# Nanobody mutants against an ABC transporter domain

The target was an ABC transporter domain-containing protein, and the sequence shown may be one domain of it. Such domains typically bind and hydrolyse ATP to power transport across membranes. The binder was a nanobody of 112 residues. Every structure and every verdict on binding below was computed; none was measured in an experiment. Residues are numbered sequentially along each chain shown, not by an antibody scheme.

Target sequence: MEKFSLPVLSVQNLSAQSQAGWRAVSDISFDVGMGECIAIIGPNGSGKSSLLKAITRQFSIIAGKVELSGIDICQLSRQEMAQWISIVAQHEYVDPRLTVGEYVWLGRTPHACYFSQQEHENVVNQSLTDVGLYHKKEHHFGDLSGGEQQRANIARAFAQKARIILLDEPTNHLDPLARIELLNLVKAKGVTAIAVLHDLSLVSEFADKVLLLQNQKMVAYSCPEGVLNDRFISPTFGLRVIPFQHPRANSIIHHFEALGSNCYDQPRGGVV

Starting binder sequence: EVQLVESGGGLVQAGGSLRLSCVASGIDLGRYITAWYRQPPGNERDWVATITPKGTEYADSVKGRFTVSRDNAKNTLYLQMNSLEPEDTATYYCWDYLWDIWGQGTLVTVSS

In silico complex, binder last:
């Protein structure tokens, strides 16, 4: 069936500065479609979190624009922005004495006057169910494991029912399984998502498109195979990228190895 | 409370015209994406037309016959349906993208 074609997010020649006045991102352009999962990657200091701050207007836009389904974000109030975008920040203080249910309920704040109390409760319960935490609704947030706390953060973002979820390094400090499970929860929701990812091994399974940043500028924006290659990754990260056919699935996995301090030829099938 | 209410449906002969209305309360339609969908009897909901800040879009099956418009002063979305055919028979729904809310629907029946 035919569907309208407008992207959910359109970033057009965006330059932004921090509140301290330094240039945070320069001339960034990309579009995000409904239900797409985007990974933002790049070296530390390349502008990844700064880009999220520009999109949420925490940083000032000094050139270009950002549109949410054709609406310039500079025309939106803070309450309207909260209806479009939810964010799971890299570092958030949460009062550990809040119950999990109380914490997730904070996601309903942008909608408090627009829906019934029963509707809000239904959304909170569903969001907890979606992340597998409904059985801990009455537990204190501080009693959760780190992985469970991050699932509660995702549930709060789901409860907001925004059109886009931004995730700033959501897998930090999680064990390998917890990282995979967290990103799978987000992808299974079918929501439009943009995640800043540090661990390159997580990118291909999560992302429909990958945005590579360096020196506060866009280097590449394409499908995972179009970005996770020696053309873009080697100059940016100092890594060689070796694609493999997954032995048990119809997919490509990407192995990363150091460009050796040894000046010889490429290593033959090995990591040094 | 955020709400969408459709009206203007009814019985019409083939070749005739109807104008559907969708009145919004609790939100301002003039700033957002709203759309018309229809659900034929026994079938799934089909996209019909969309109005955005940047223009309008139509499904191929209704292009040239249907026109979507918006009256911002009345906070109302319209669907003008001309040259109606029996296959246009459906319950017509108004939908707002940002809030992901639907109206209750208005039934259009096109007799041959």
């Amino acid at each position: 069936m035919e569907k309208f074609s407008l992207p959910v997010l359109s970033v057009q020649n965006l330059s932004a500065q921090s509140q301290a006045g330094w240039r945070a991102v320069s001339d960034i352009s990309f579009d995000v479609g409904m239900g797409e999962c985007i990974a933002i990657i790049g070296p530390n200091g390349s502008g990844k979190s700064s880009l999220l701050k520009a999109i949420t207007r925490q940083f000032s836009i000094i050139a270009g624009k950002v549109e949410l389904s054709g609406i310039d974000i500079c025309q939106l109030s803070r309450q309207e922005m909260a209806q479009w975008i939810s964010i799971v920040a890299q570092h958030e203080y949460v009062d550990p004495r809040l119950t999990v249910g109380e914490y997730v309920w904070l996601g309903r704040t942008p909608h408090a006057c627009y829906f019934s109390q029963q509707e809000h409760e239904n959304v909170v319960n569903q969001s907890l169910t979606d992340v597998g935490l409904y059985h801990k609704k009455e537990h204190h947030f501080g009693d959760l494991s780190g992985g469970e706390q991050q699932r509660a953060n995702i549930a709060r973002a789901f409860a907001q029912k925004a059109r886009i979820i931004l995730l700033d390094e959501p897998t930090n400090h999680l064990d390998p399984l917890a990282r995979i499970e967290l990103l799978n929860l987000v992808k299974a929701k079918g929501v439009t998502a943009i995640a800043v990812l540090h661990d390159l091994s997580l990118v291909s399974e999560f992302a429909d498109k990958v945005l590579l940043l360096q020196n506060q500028k866009m280097v590449a924006y394409s499908c995972p195979e179009g970005v996770l290659n020696d053309r873009f990754i080697s100059p940016t990260f100092g890594l060689r990228v070796i694609p493999f056919q997954h032995p048990r699935a119809n997919s490509i996995i990407h192995h990363f190895e150091a460009l050796g301090s040894n000046c010889y030829d490429q290593p033959r099938g090995g990591v040094v | 409370e955020v709400q969408l209410v459709e009206s203007g449906g009814g019985l019409v002969q083939a070749g005739g015209s109807l104008r559907l209305s969708c009145v919004a309360s609790g939100i301002d339609l003039g700033r957002y994406i709203t759309a018309w969908y229809r659900q034929p009897p026994g079938n799934e909901r089909d996209w019909v037309a969309t109005i955005t800040p940047k223009g309008t879009e139509y499904a191929d099956s209704v292009k040239g016959r249907f026109t979507v418009s918006r009256d911002n002063a009345k906070n109302t979305l319209y669907l003008q349906m001309n040259s109606l055919e029996p296959e246009d028979t459906a319950t017509y729904y108004c939908w707002d993208y940002l809030w992901d809310i639907w109206g209750q629907g208005t039934l259009v029946t096109v007799s041959s």

The modelled site combined a greasy N-terminal stretch of the target (F4, L6, V8) with the loop S69 to I71, a helical patch containing Q75, E80, Q83 and W84, and a second surface around H111, Y114 and F115. R163 added a positive charge. In the starting binder, CDR1 residue R31 formed a salt bridge with target E80, and CDR2 residue K54 formed one with target E67. CDR2 residue E57 hydrogen-bonded to target S5, while the CDR3 residues W95, Y97, L98 and W99 supplied most of the aromatic and greasy surface. Each mutant was compared with the reference, meaning the best design up to that point.

## 1. I33M + Y97F

Mutant I33M + Y97F; predicted target binding was enhanced, and this mutant became the reference. In CDR1, I33 had touched target F4 and S69; M33 kept only F4. In CDR3, Y97 had packed against M34, W84 and R163, and F97 held all three while adding V8. Binder D100 also gained a salt bridge with R163. Losing the polar hydroxyl probably suited the greasy surroundings of position 97, but the two mutations came together, so neither can be credited alone.

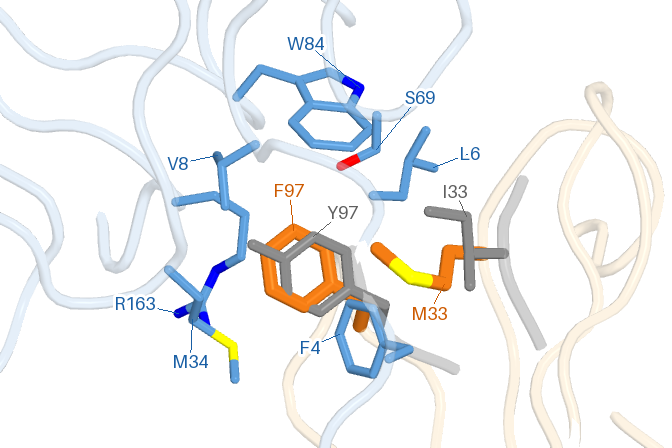
Close-up of I33M + Y97F, with the old side chains gray, the new ones orange and target residues including F4, V8, M34, W84 and R163 blue. Dashes in these pictures mark polar contacts in a single prediction; the text counts only contacts that most of the models share.

## 2. D100G

It was through D100G, in CDR3, that the binder was modified, and its predicted affinity for the target fell sharply; the reference was kept. D100 had packed against target R163 and paired with its positive charge. Glycine has no side chain to do either, and the model could not place the mutant's residue with confidence. Loss of the opposite charge is the likely reason.

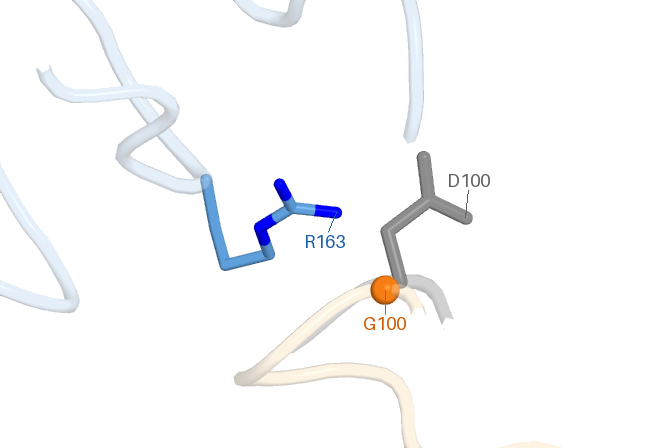
Close-up of D100G beside target R163.

## 3. W99F

For the binder in complex with the target, the CDR3 mutation W99F was predicted to be a strongly affinity-enhancing change, and the mutant became the reference. F99 touched the same four target residues as W99 had: Q83, H111, Y114 and F115. Binder E1 also gained packing against F115 and S116 and a hydrogen bond to the backbone of S116. The smaller ring may simply have fitted this pocket better while staying aromatic.

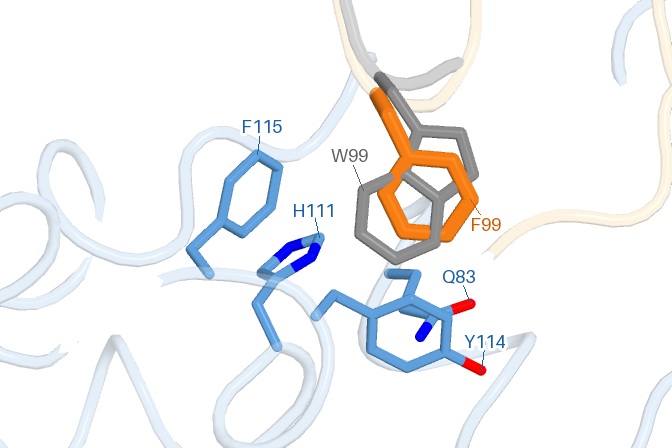
Close-up of W99F with target residues Q83, H111, Y114 and F115.

## 4. Y32R

Predicted affinity for the Y32R variant stayed about the same, and the reference was kept. Y32, in CDR1, had packed against target I71, E80 and W84 and hydrogen-bonded to E80. R32 came only marginally near Q83, and the E1 contacts with F115 and S116 disappeared. The backbone of F97 gained a hydrogen bond to R163. The contacts do not explain why so many losses cost so little.

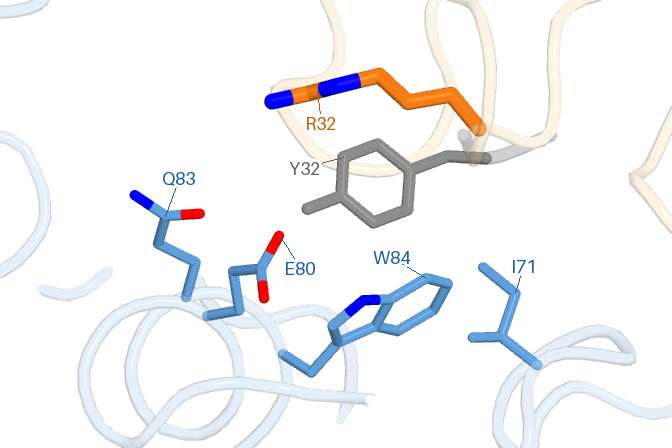
Close-up of Y32R with target residues I71, E80, Q83 and W84.

## 5. F97H + F99Y

Mutant F97H + F99Y; predicted target binding was greatly diminished, and the reference was kept. Both mutations lay in CDR3. H97 hydrogen-bonded to target S69 and still packed against W84 and R163, but lost V8 and M34. Y99 kept F115 alone, giving up Q83, H111 and Y114, and the E1 contacts were lost as well. Adding polarity at two greasy positions was probably unfavorable, though this pair cannot show which mutation did more harm.

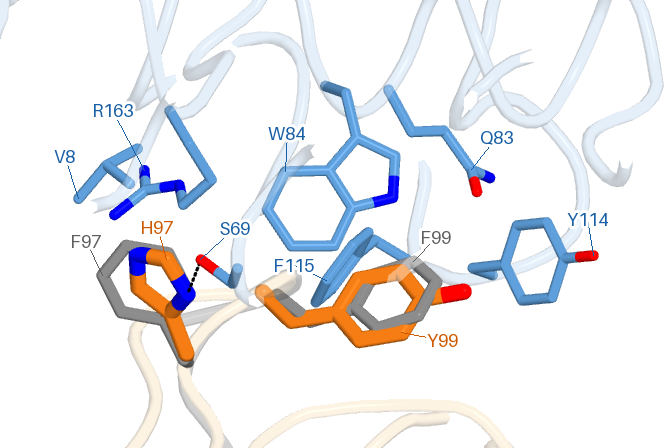
Close-up of F97H + F99Y with target residues including V8, S69, W84, F115 and R163.

## 6. E57L + A59N

It was through E57L + A59N that the CDR2 region was modified, and the binder's predicted affinity fell sharply; the reference was kept. E57 had packed against target F4 and S5 and hydrogen-bonded to both the backbone and the side chain of S5. L57 retained only F4. A59 had made slight contact with target E2, and N59 made no steady contact. Binder D60 also lost its contacts with E2. Leucine cannot replace glutamate's hydrogen bonds, a plausible cause, but the contribution of A59N remains unresolved.

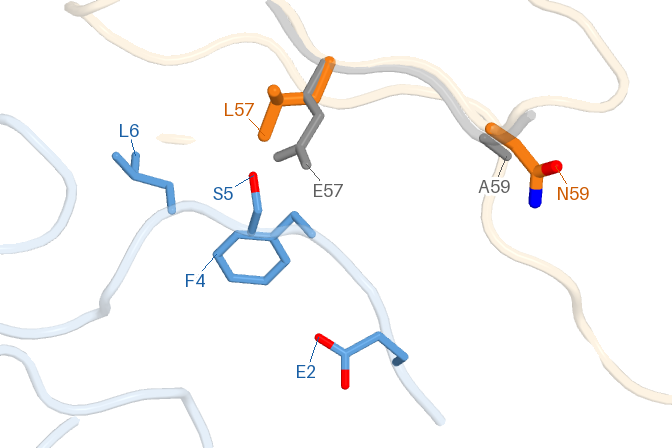
Close-up of E57L + A59N with target residues E2, F4, S5 and L6.

## 7. F99N

For the binder in complex with the target, F99N was predicted to be a strongly affinity-reducing change, and the reference was kept. F99 had filled the CDR3 contact with target Q83, H111, Y114 and F115; N99 held none of them steadily. Contacts elsewhere thinned too: E1 lost S116, I27 lost Y114 and Y32 lost I71. A small polar side chain was probably a poor substitute for an aromatic ring here.

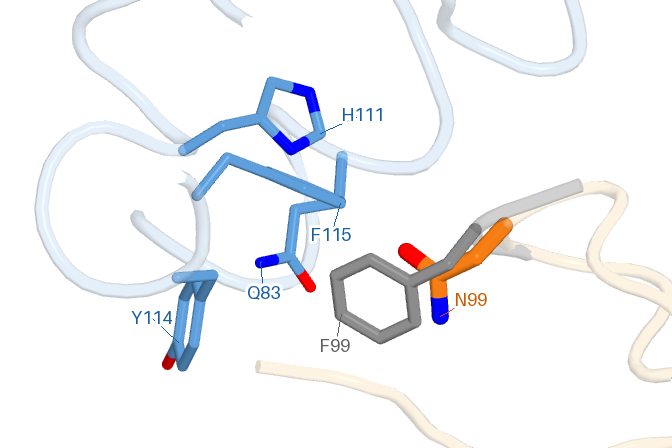
Close-up of F99N with target residues Q83, H111, Y114 and F115.

## 8. F97T

Predicted affinity for the F97T variant went down by a large margin, and the reference was kept. F97, in CDR3, had packed against target V8, M34, W84 and R163. T97 kept only W84, plus a hydrogen bond from its backbone to R163. Binder I27 also lost Y114. With this mutation tested alone, the likely reason was the loss of a large, greasy ring.

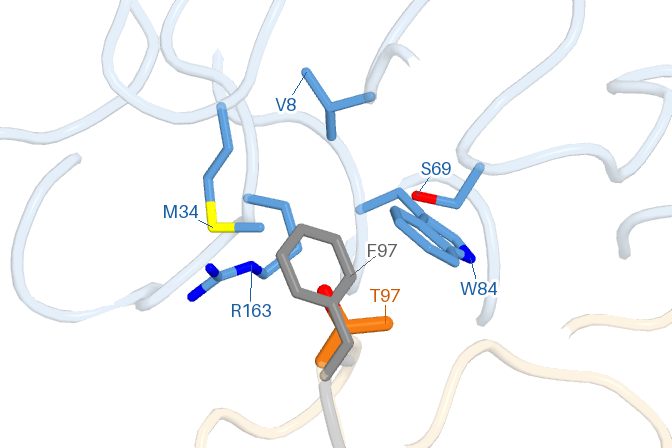
Close-up of F97T with target residues V8, M34, S69, W84 and R163.

## 9. T50D

Mutant T50D; predicted target binding was diminished, and the reference was kept. T50, in CDR2, had made only slight contact with target F4. D50 packed against F4 and hydrogen-bonded to S5, through both its backbone and its side chain. Yet binder E57 lost F4 and its hydrogen bond to the S5 backbone, and W47 lost F4. The new acid seems to have competed with E57 for the same place rather than adding to it.

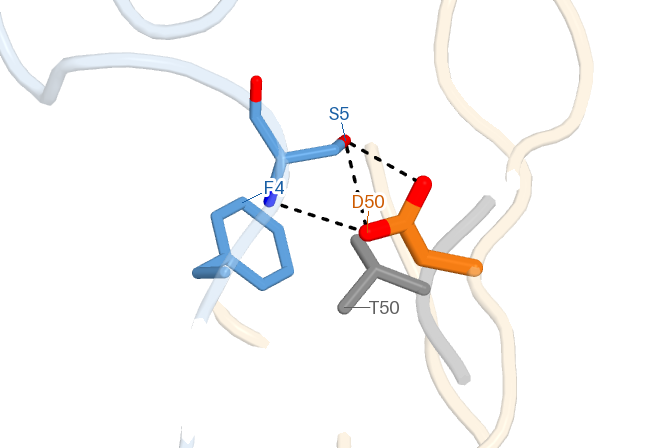
Close-up of T50D with target residues F4 and S5.

## 10. T52N

It was through T52N, in CDR2, that the binder was modified, and its predicted affinity for the target rose; the mutant became the reference. T52 had packed against target L6, and N52 did the same. No other contact changed, so the contacts do not explain the gain.

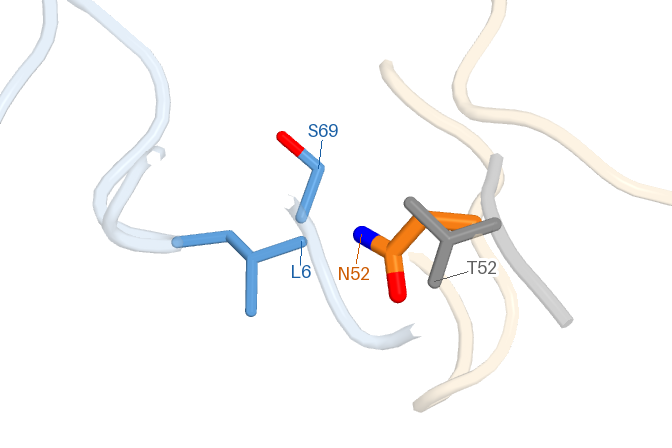
Close-up of T52N with target residues L6 and S69.

## 11. M33I

For the binder in complex with the target, M33I, which restored the starting residue in CDR1, was predicted to be an affinity-reducing change, and the reference was kept. M33 had packed against target F4; I33 did so too and added S69. W47 gained a hydrogen bond to the backbone of K3 but lost F4, and the D60 backbone lost its hydrogen bond to E2. Methionine's longer side chain may suit this greasy spot better than isoleucine's.

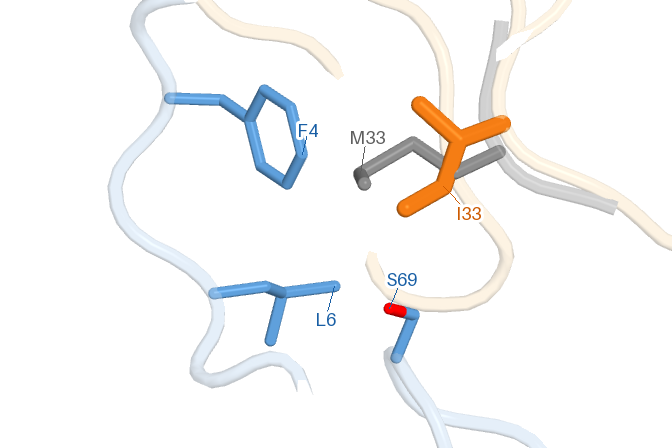
Close-up of M33I with target residues F4, L6 and S69.

## 12. D28N + L29I

Predicted affinity for the D28N + L29I variant stayed about the same, and the reference was kept. Neither D28 nor L29, both in CDR1, had touched the target steadily, and neither N28 nor I29 did. Small changes in residues away from the interface would be expected to matter little.

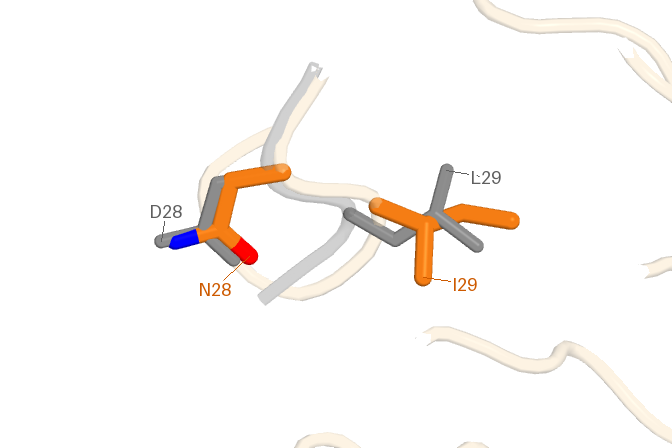
Close-up of D28N + L29I, where no target residue is close enough to be drawn.

## 13. L29I + Y32R

Mutant L29I + Y32R; predicted target binding was diminished, and the reference was kept. I29, like L29, made no steady contact. Y32 had packed against target I71 and W84 and hydrogen-bonded to E80, whereas R32 held nothing steadily. The E1 contacts with F115 and S116 vanished, while N52 gained a hydrogen bond to the S69 backbone. Those E1 contacts had also vanished with Y32R in mutant 4, at no clear cost, so the contacts do not settle why this pair did worse.

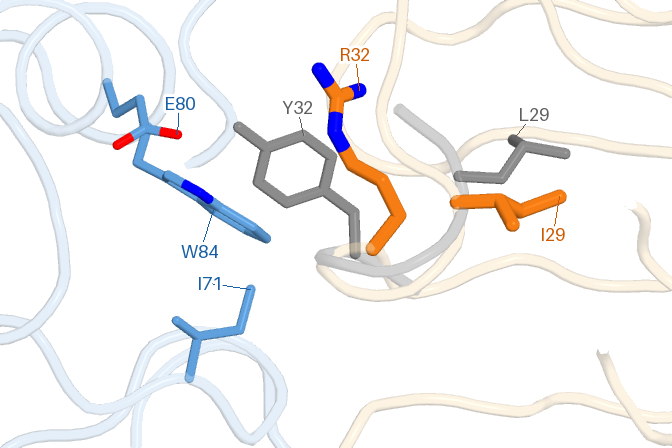
Close-up of L29I + Y32R with target residues I71, E80 and W84.

## 14. P53Y

It was through P53Y, in CDR2, that the binder was modified, and its predicted affinity fell sharply; the reference was kept. P53 had packed against target G70 and I71, and Y53 touched the same two residues. The contacts therefore do not account for the loss, although the much bulkier side chain may have been hard to accommodate.

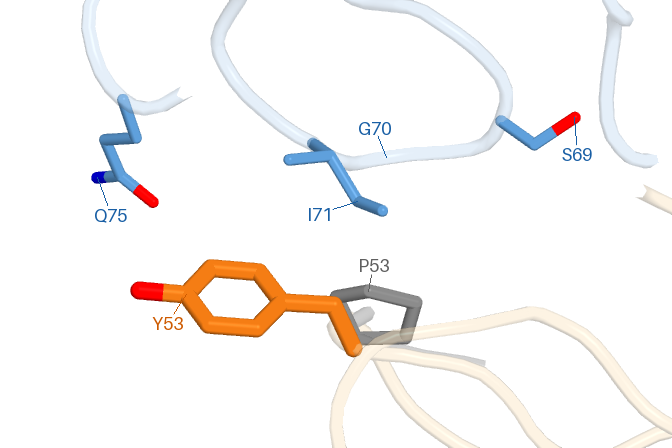
Close-up of P53Y with target residues S69, G70, I71 and Q75.

## 15. D100G

For the binder in complex with the target, D100G, now tested with F99 and N52 in place, was predicted to be an affinity-reducing change, and the reference was kept. D100 had packed against target R163 and formed a salt bridge with it. G100 made only slight contact. As in mutant 2, the missing negative charge is the likely reason.

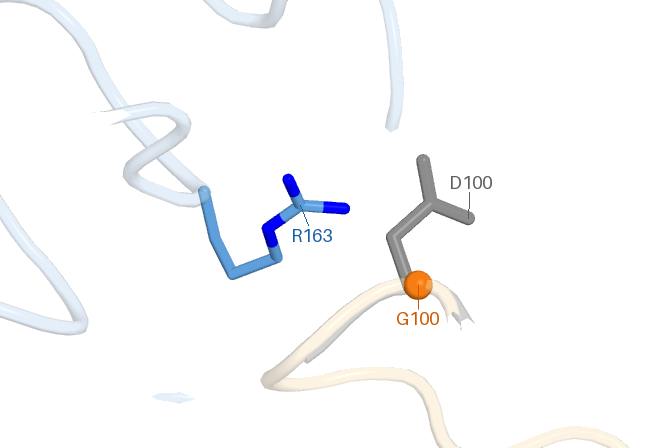
Close-up of D100G in the later reference, beside target R163.

## 16. Y32R

Predicted affinity for the Y32R variant, now tested with N52 in place, stayed about the same, and the reference was kept. Y32 had packed against target I71 and W84 and hydrogen-bonded to E80; R32 made no steady contact. As in mutant 4, the model seemed to place little weight on the tyrosine's contacts.

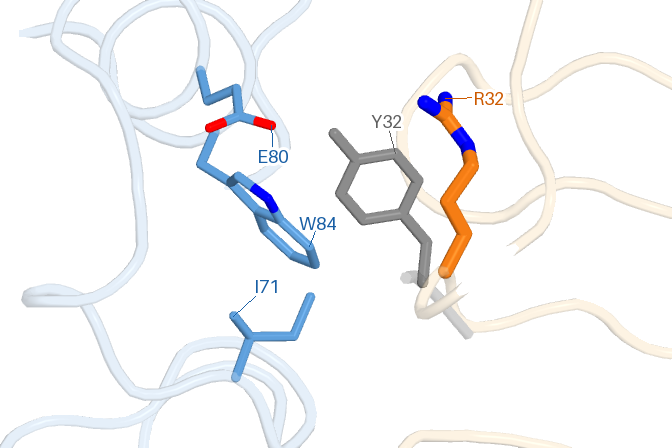
Close-up of Y32R in the later reference, with target residues I71, E80 and W84.

## Final design

The best design was mutant 10, which carried I33M, T52N, Y97F and W99F. Its predicted binding was far better than that of the starting binder, and its interface was modelled with confidence.

Final binder sequence: EVQLVESGGGLVQAGGSLRLSCVASGIDLGRYMTAWYRQPPGNERDWVATINPKGTEYADSVKGRFTVSRDNAKNTLYLQMNSLEPEDTATYYCWDFLFDIWGQGTLVTVSS

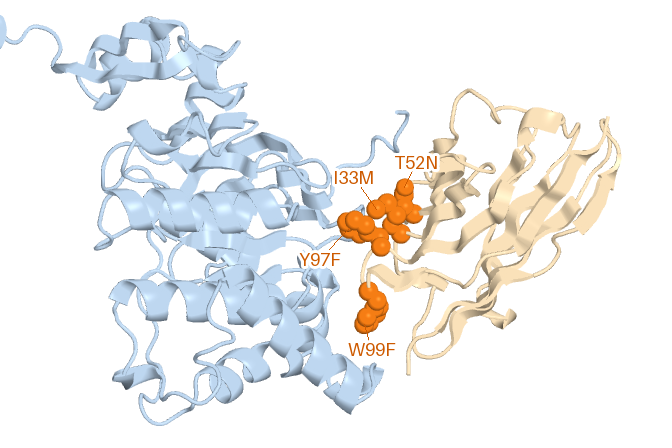
The whole final complex, with the target pale blue, the binder pale orange and the side chains that differ from the start shown as orange spheres.

## What this target wants from a binder

The predictions favored a greasy, aromatic CDR3. Position 97 wanted phenylalanine against target V8, M34 and W84: threonine alone was costly, and histidine fared badly alongside F99Y. Tyrosine was the starting residue there, but its replacement was tested only together with I33M. Position 99 also wanted phenylalanine, set among Q83, H111, Y114 and F115. Tryptophan was predicted to be weaker and asparagine much weaker, while tyrosine was never tested alone. Position 100 wanted a negative charge opposite R163, since glycine lost ground both times.

Near the target's N-terminus, methionine was favored over isoleucine at position 33, facing F4. Glutamate at position 57 appeared valuable for its hydrogen bonds to S5, though its only replacement came with A59N. A second acid nearby, at position 50, is best avoided. Asparagine was preferred to threonine at position 52, for reasons the contacts leave open, and proline at position 53 should not give way to tyrosine.

Position 32 tolerated arginine on its own, but not together with L29I. Positions 28 and 29 offered little to gain in the one pair tested. R31, W47 and K54 made persistent contacts but were never varied, so their importance is only an expectation.